Nanobody substitutions against a Pseudomonas winged helix-turn-helix protein

The target was a winged helix-turn-helix domain-containing protein from Pseudomonas.

Target sequence: MDSTNQNINTCSTQSASIRSWLEAGKTITAGEALKQFSCFRLAARINDLRAEGMQISSRQIAVTNAQGKKVRVAEYELAKKVSA

Starting nanobody, numbered sequentially along the chain: QVQLVESGGGSVQAGGSLRLSCAASGNYGSLLFMGWFRQGPGKEREGVASITLSDGSTYYTDSVKGRFTISQDNAKNTIYLQMNSLKPEDTAMYFCAGLGVDPNDPGGGYEEDYWGRGTQVTVSS

The predicted pose of the binder on its target:
Amino acid sequence: MDSTNQNINTCSTQSASIRSWLEAGKTITAGEALKQFSCFRLAARINDLRAEGMQISSRQIAVTNAQGKKVRVAEYELAKKVSA
Amino acid sequence: QVQLVESGGGSVQAGGSLRLSCAASGNYGSLLFMGWFRQGPGKEREGVASITLSDGSTYYTDSVKGRFTISQDNAKNTIYLQMNSLKPEDTAMYFCAGLGVDPNDPGGGYEEDYWGRGTQVTVSS
């Protein structure tokens, strides 16, 4: 367990919550991470989880910005296993 | 690009109220979300409240539900955090944050996060 002082703070609660969410077969975007886990830096948490060995894939989806314009954001999910 | 400036922090006694403001300059319209985070003494930074700018839907961490209200004024490019019934455990540096997408800038990823410098809130018993 990583109990020492870290230069990179992965916030174990946020990372653990996102891991459990993905392992339950759910997808996640920045808005869901913010609403569910108070996580404003989903991409950083995904990078941390990938570094820990999680196979996470992504795709872009459309969302609406403050001007009402549609823009694209990443949606993440646990990658399907590619095995025999 | 977006620049965020917080104001409204200060010292109050427990049970008191404060209202934080966060003014955004630059491309406010490109933001998807804005919110408030806090970092208390010896603690990690945690989310407090957020708002989806397109439809005004809100989220609050459990410890502030019923006491804090996030709101937006899109005409002023500003969000607010009304903090009522303050407790000593609410003592923290409060940061405004925004998350947006610049469709014309292919730099470092789809979403960009923006952070203010923070405003101190101190609640004494």

All structures and outcomes here were computed by a prediction model, and none was measured.

The first mutant carried L31F in CDR1 of the nanobody, and its predicted affinity was essentially unchanged. Leu31 had made a backbone-to-backbone hydrogen bond with target Ala66, and Phe31 made the same one. A main-chain contact can survive a change of side chain, which probably explained the tolerance. The starting sequence remained the working design.

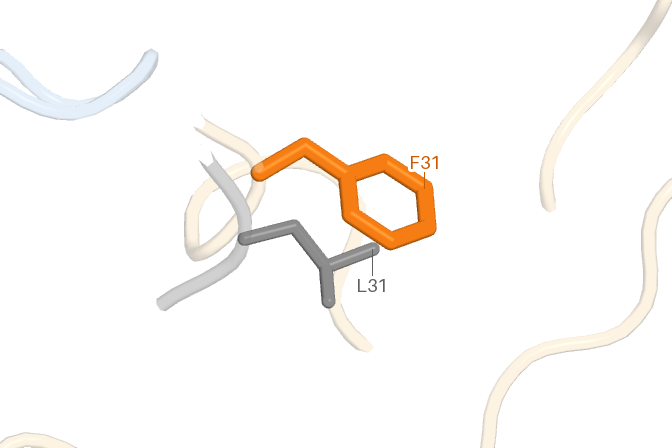
L31F, with no target residue near enough to draw; close-ups show old side chains in gray, new ones in orange and target residues in blue. Dashes in these pictures mark polar contacts in a single prediction; the text follows the consensus of the predictions, so the two can differ.

Y59F, in CDR2, left the nanobody about as likely to bind, by the model. Either ring rested against Lys35 on a target helix, suggesting that the tyrosine hydroxyl added little there. Tyr59 was retained.

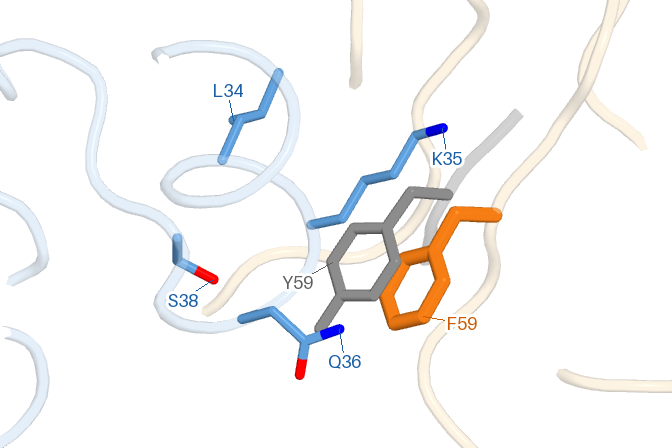
Y59F beside target Leu34, Lys35, Gln36 and Ser38.

With L53G, L99R and Y110F together, predicted affinity decreased sharply. Leu53 had lain against target Ala66 and Leu99 against target Ala30 and Phe40, while Tyr110 had no consistent partner. The model could not place this mutant reliably, and it was dropped. Removing one leucine side chain and putting a charge in the other's nonpolar site were both plausible causes.

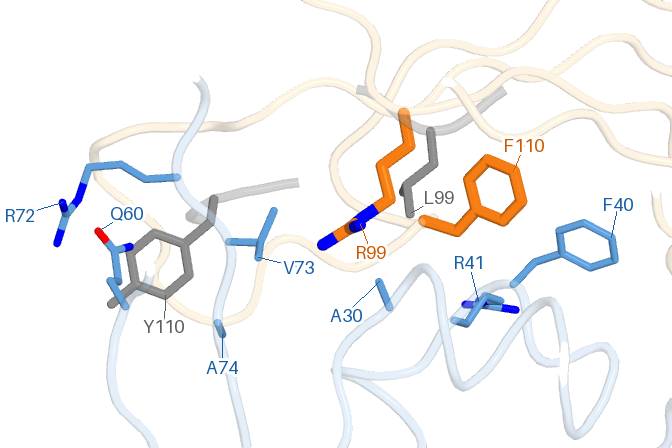
L99R and Y110F, with target residues including Ala30, Phe40, Arg41 and Gln60.

The CDR2 substitution S50Y was expected to enhance affinity. Ser50 had reached only target Leu34, whereas Tyr50 lay against both Leu34 and Lys35 and hydrogen-bonded to target Ser38. The ring appeared to cover the hydrocarbon parts of the helix side chains while presenting its hydroxyl to the adjoining loop. This mutant became the working design.

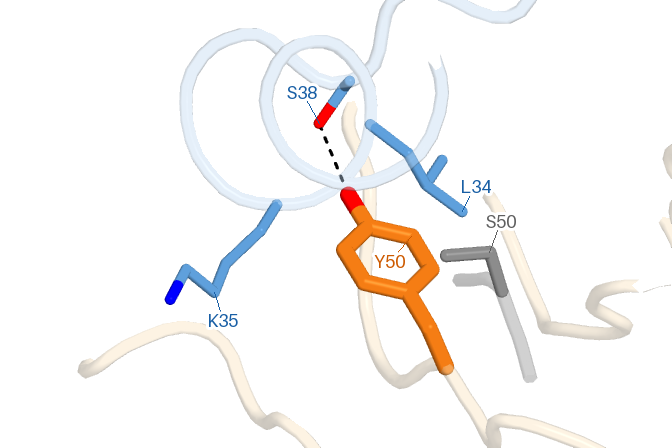
S50Y with target Leu34, Lys35 and Ser38.

Adding E111L in CDR3 increased predicted affinity. Glu111 had been resting on target Ala30, and Leu111 kept that contact, while the backbone of nanobody Gly107 gained a hydrogen bond to target Gln60. Leucine probably suited the alanine methyl group better than a carboxylate, which is costly to withdraw from water. E111L was carried forward with S50Y.

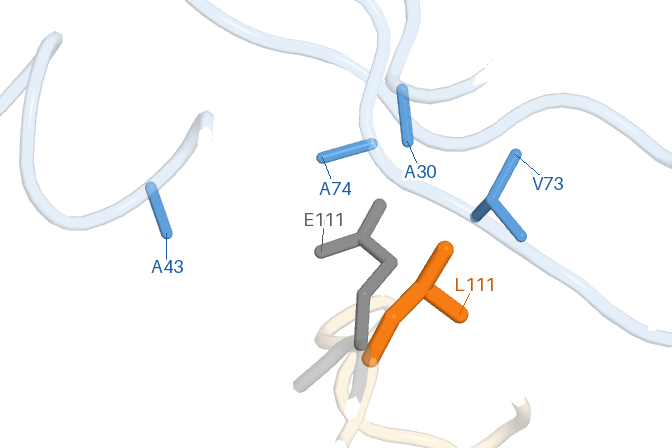
E111L among target Ala30, Ala43, Val73 and Ala74.

The Y50W mutant was predicted to bind more weakly than the working design. Trp50 still met target Leu34, but lost the contacts with Lys35 and Ser38, including the hydrogen bond. An aromatic ring alone seemed insufficient, since the bulkier indole has neither the shape nor the hydroxyl of tyrosine. Tyr50 stayed.

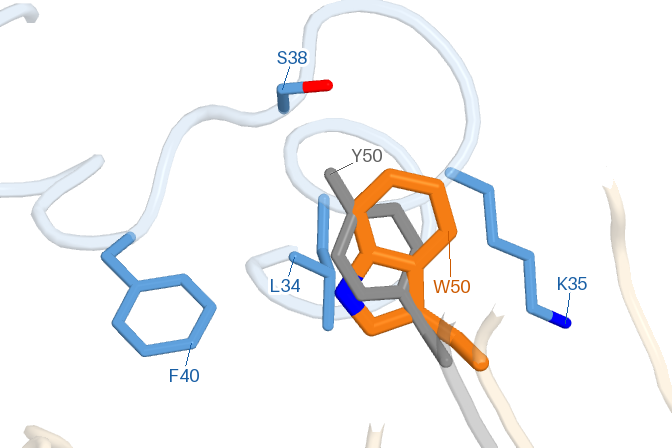
Y50W with target Leu34, Lys35, Ser38 and Phe40.

Combining F33L, L99F and G109Q was expected to reduce affinity. Leu33 kept target Leu34 but lost Gly31, and position 99 exchanged target Phe40 for Leu34. Gln109 lacked the backbone hydrogen bond that glycine had made with target Ala74, which now paired with nanobody Gly108. Nanobody Ala97 and Asp113 also came away from target Phe40. Poorer coverage of that ring may have mattered, but no single substitution could be blamed, and none was kept.

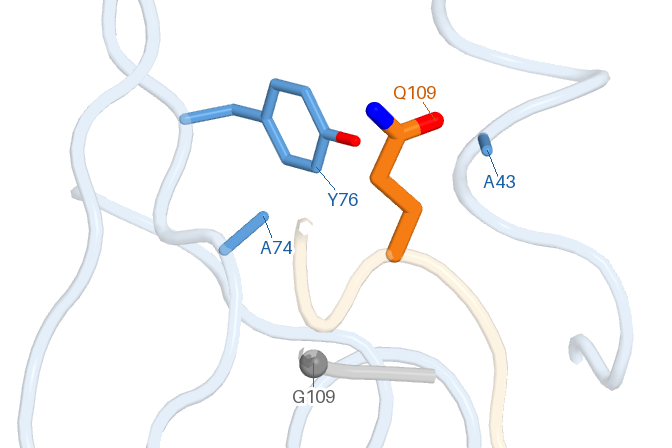
G109Q near target Ala43, Ala74 and Tyr76, with the old nanobody overlaid on the new pose.

The mutant with G29A, Y50I and S54T was far less likely to bind, by the model. Ala29 retained a backbone hydrogen bond to target Asn65 but lost those to Ala66 and Gln67, perhaps because the loop needed a conformation most accessible to glycine. Ile50 touched target Leu34 and Lys35 but had no hydroxyl for Ser38. Thr54 added a contact with target Asn65, while nanobody Tyr28 left target Ala66. The set was discarded.

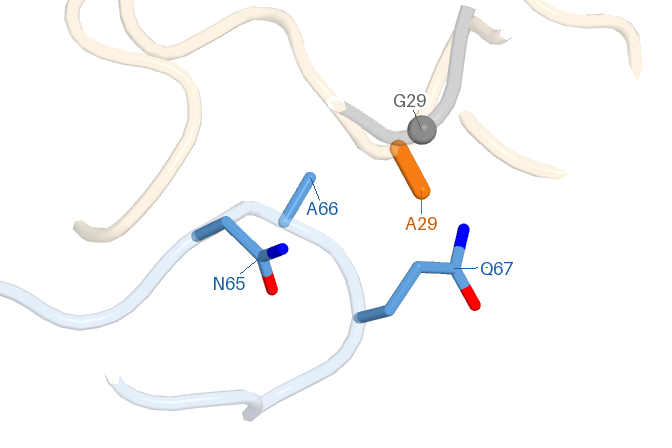
G29A alongside target Asn65, Ala66 and Gln67.

G29S, F33Y and Y50S together decreased predicted affinity. Ser29 leaned on target Gln67 without any of glycine's backbone hydrogen bonds, and nanobody Tyr28 and Leu31 lost their links to target Ala66. Ser50 reached only target Leu34. Tyr33 preserved the contacts with target Gly31 and Leu34, so the two serines were the likelier causes. The working design stood.

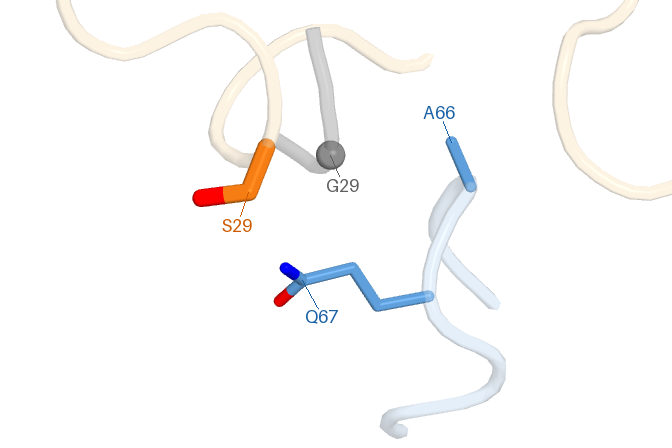
G29S next to target Ala66 and Gln67.

A mutant bearing S30D, F33Y and Y59T was predicted to bind more tightly. Asp30 grazed target Asn65, as serine had, and also Gln67. Tyr33 sat on target Gly31 and Leu34 like the phenylalanine before it, and the smaller Thr59 still met target Lys35. These nearly identical contacts did not explain the gain or single out its source. All three substitutions entered the working design.

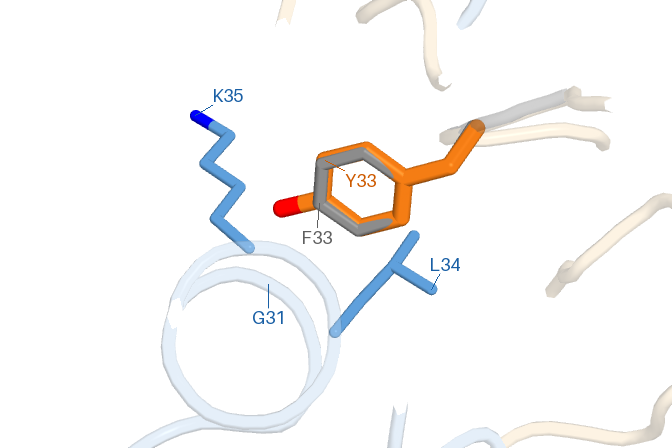
F33Y with target Gly31, Leu34 and Lys35.

G98F, in CDR3, was expected to reduce affinity greatly. Gly98 had just brushed target Phe40, whereas Phe98 found no lasting contact and the nanobody shifted on the target. Despite some new contacts elsewhere, Gly29 lost its backbone bonds to target Ala66 and Gln67, and Val101 left target Val71. There was probably no room for a ring at position 98 in the original arrangement, and glycine was kept.

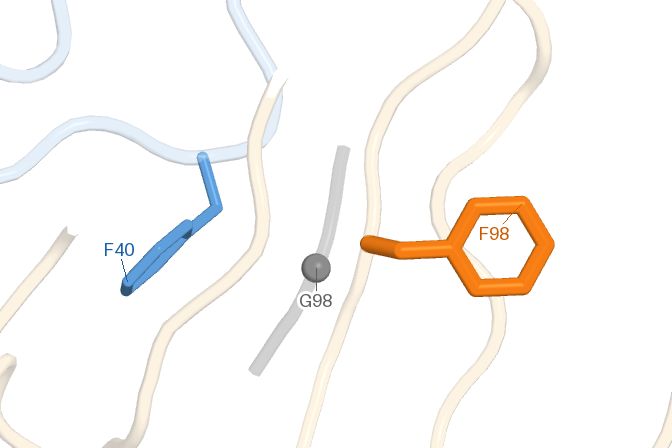
G98F and target Phe40.

Predicted affinity held about level with P103E, Y110V and E112L. Positions 103 and 112 had no stable contact with the target before or after, and Val110 met target Ala43 as Tyr110 had. A small branched side chain seemed adequate for that alanine, but the substitutions were not adopted.

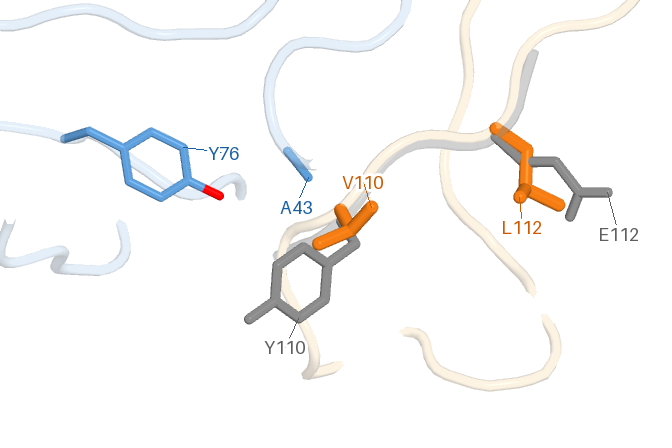
Y110V and E112L, with target Ala43 and Tyr76.

L99F on its own was expected to leave affinity much the same. The larger Phe99 kept target Phe40 and added Leu34, and nanobody Asp30 gained a hydrogen bond to target Gln67. However, Ala97 lost target Phe40, Gly107 lost target Gln60, and Gly109 switched its backbone bond from target Ala74 to Ala43. The gains and losses may have cancelled, and the working design was unchanged.

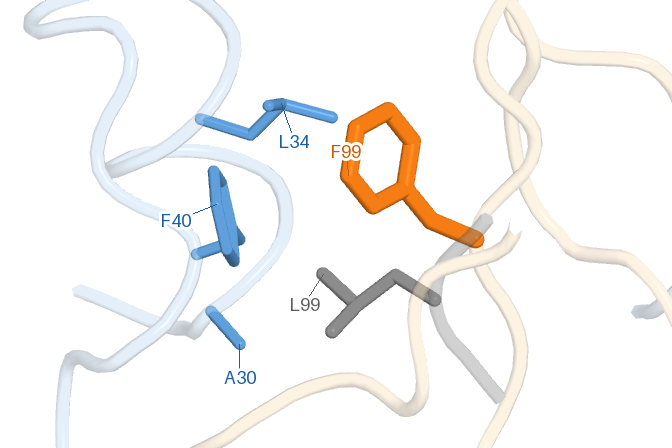
L99F with target Ala30, Leu34 and Phe40.

The single reversion Y50S made the nanobody less likely to bind, by the model. Ser50 held on to target Leu34 but gave up Lys35 and Ser38, along with the hydrogen bond. This mirrored the earlier S50Y result and suggested that a hydroxyl helped only on a side chain long enough to deliver it. Tyrosine was retained.

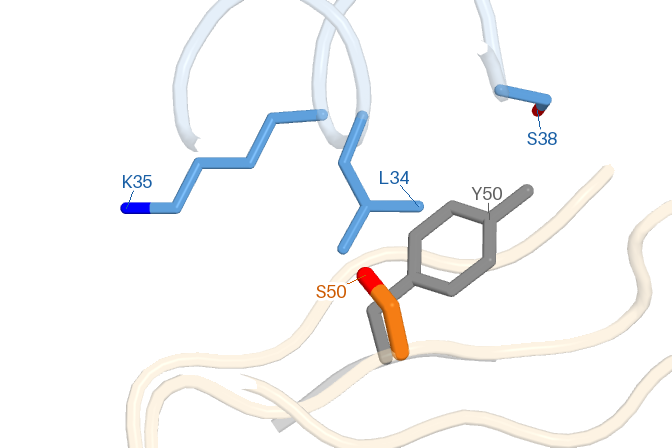
Y50S beside target Leu34, Lys35 and Ser38.

When G29S, D30S and Y50S were combined, predicted affinity decreased. Ser29 kept only the backbone bond to target Asn65, Ser30 lost the faint contacts of aspartate, and nanobody Tyr28 and Leu31 again parted from target Ala66. Ser50 once more fell short of target Lys35 and Ser38. Because Y50S was unfavorable alone, the cost of the CDR1 changes remained uncertain. The mutant was set aside.

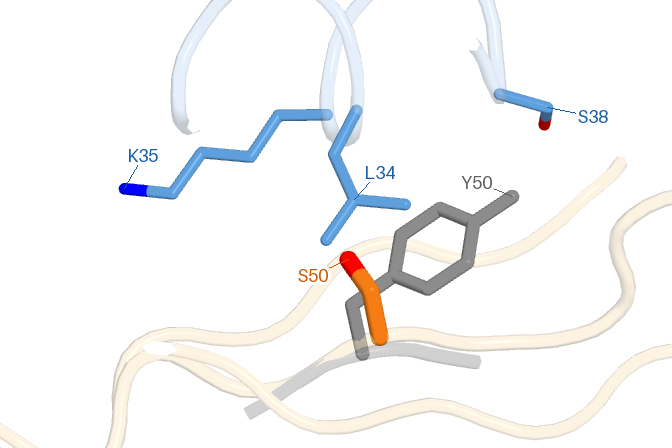
Y50S in the triple mutant, with target Leu34, Lys35 and Ser38.

The mutant carrying Y50W, G98Q and G108D was predicted to bind much more weakly. Trp50 contacted only target Leu34, Gln98 lost glycine's light touch on target Phe40, and position 108 went from skimming target Gln60 to skimming Ala74 and Tyr76. The nanobody moved, breaking the bonds from Gly29 to target Asn65 and Ala66. G98F had also displaced it, which hinted at crowding at position 98, though the other substitutions could have contributed. None was carried forward.

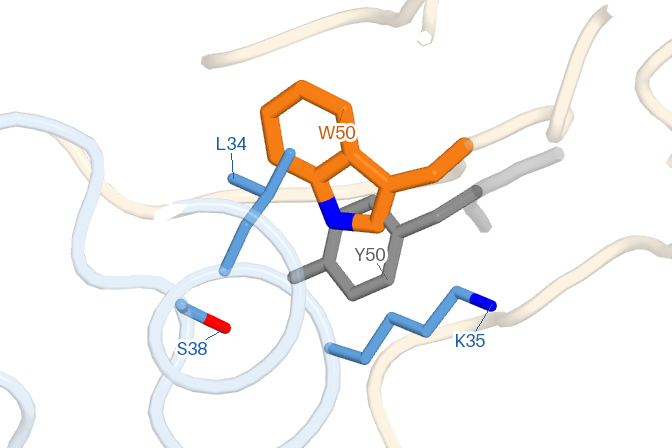
Y50W in the triple mutant, with target Leu34, Lys35 and Ser38.

L31F, Y33F and Y110L were together expected to reduce affinity. Phe31 kept the backbone bond to target Ala66, and Phe33 kept target Gly31 and Leu34. Leu110 only grazed target Ala43 and Tyr76, where tyrosine had rested against Ala43. Since L31F had been neutral earlier, the looser fit at 110 or the missing hydroxyl at 33 seemed more likely responsible. The mutant was rejected.

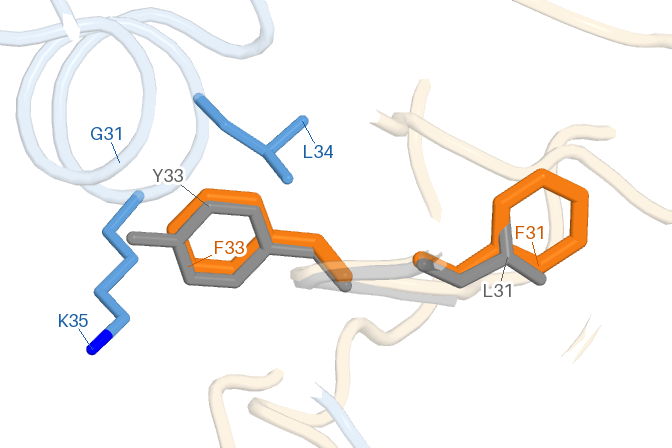
Y33F and L31F, with target Gly31, Leu34 and Lys35.

With L53W in CDR2, the nanobody was less likely to bind, by the model. Trp53 touched target Ala66 as leucine had, but nanobody Tyr28 lost that residue and Gly29 lost its backbone bonds to target Ala66 and Gln67. The large indole may have crowded CDR1 away from this target loop. Leu53 remained.

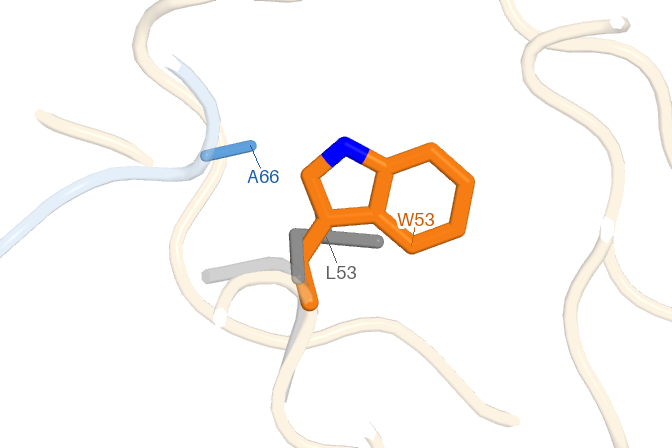
L53W next to target Ala66.

Introducing L99F, D105Y and Y110V increased predicted affinity. Phe99 spanned target Leu34 and Phe40, where leucine had met only Phe40. Val110 kept target Ala43, and position 105 had no persistent contact in either form. Nanobody Asp30 gained a hydrogen bond to target Gln67 and Phe37 reached target Leu34, while Ala97, Val101 and Gly107 lost contacts. L99F alone and the earlier set containing Y110V had been neutral, so D105Y or the combination may have been responsible, for reasons the contacts left unclear. All three were kept.

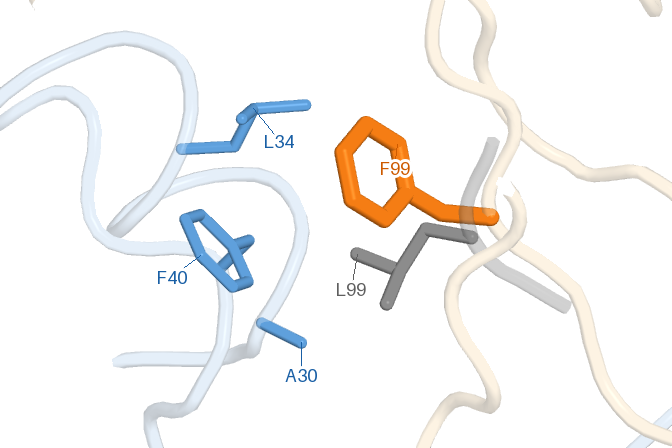
L99F in the triple mutant, with target Ala30, Leu34 and Phe40.

That mutant was the best design overall and was predicted to bind far more tightly than the starting nanobody. It carried S30D, F33Y, S50Y, Y59T, L99F, D105Y, Y110V and E111L, and its interface was modelled with confidence.

Final sequence: QVQLVESGGGSVQAGGSLRLSCAASGNYGDLLYMGWFRQGPGKEREGVAYITLSDGSTTYTDSVKGRFTISQDNAKNTIYLQMNSLKPEDTAMYFCAGFGVDPNYPGGGVLEDYWGRGTQVTVSS

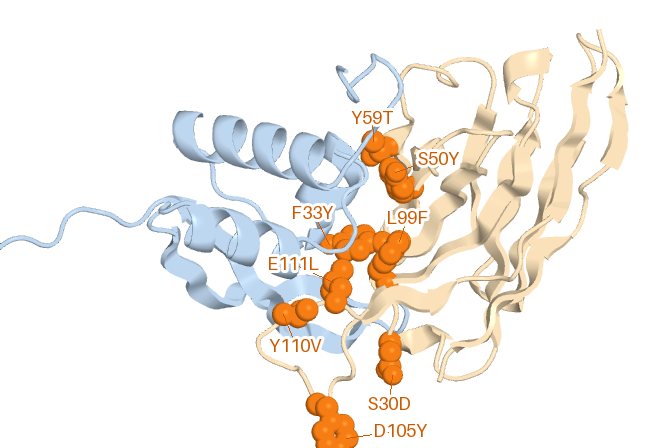
The final complex, with the target in pale blue, the nanobody in pale orange and side chains that differ from the start as orange spheres.

The predictions favored a binder that covered target Leu34 and Phe40 with aromatic side chains, supplied here by Tyr33, Phe37, Tyr50, Phe99 and Trp115, with Asp113 forming a salt bridge to target Arg41. The clearest individual gains came from tyrosine at 50, which lay on target Leu34 and Lys35 and hydrogen-bonded to Ser38, and from leucine in place of glutamate at 111, against target Ala30. Other nanobody positions were more permissive: 99 accepted leucine or phenylalanine, 110 tyrosine or valine, and 59 a ring or threonine. Asp30, Tyr33, Thr59 and Tyr105 were supported only as parts of combinations.

The predictions also favored preserving backbone hydrogen bonds, from nanobody Gly29 and Leu31 to the target's Asn65 to Gln67 stretch and from the CDR3 glycines to target Gln60 and Ala74. They argued against serine or tryptophan at 50, tryptophan in place of leucine at 53, and a large side chain in place of Gly98. Keeping Gly29 and avoiding a charge at 99 also looked prudent, although that evidence came only from mutants with several substitutions.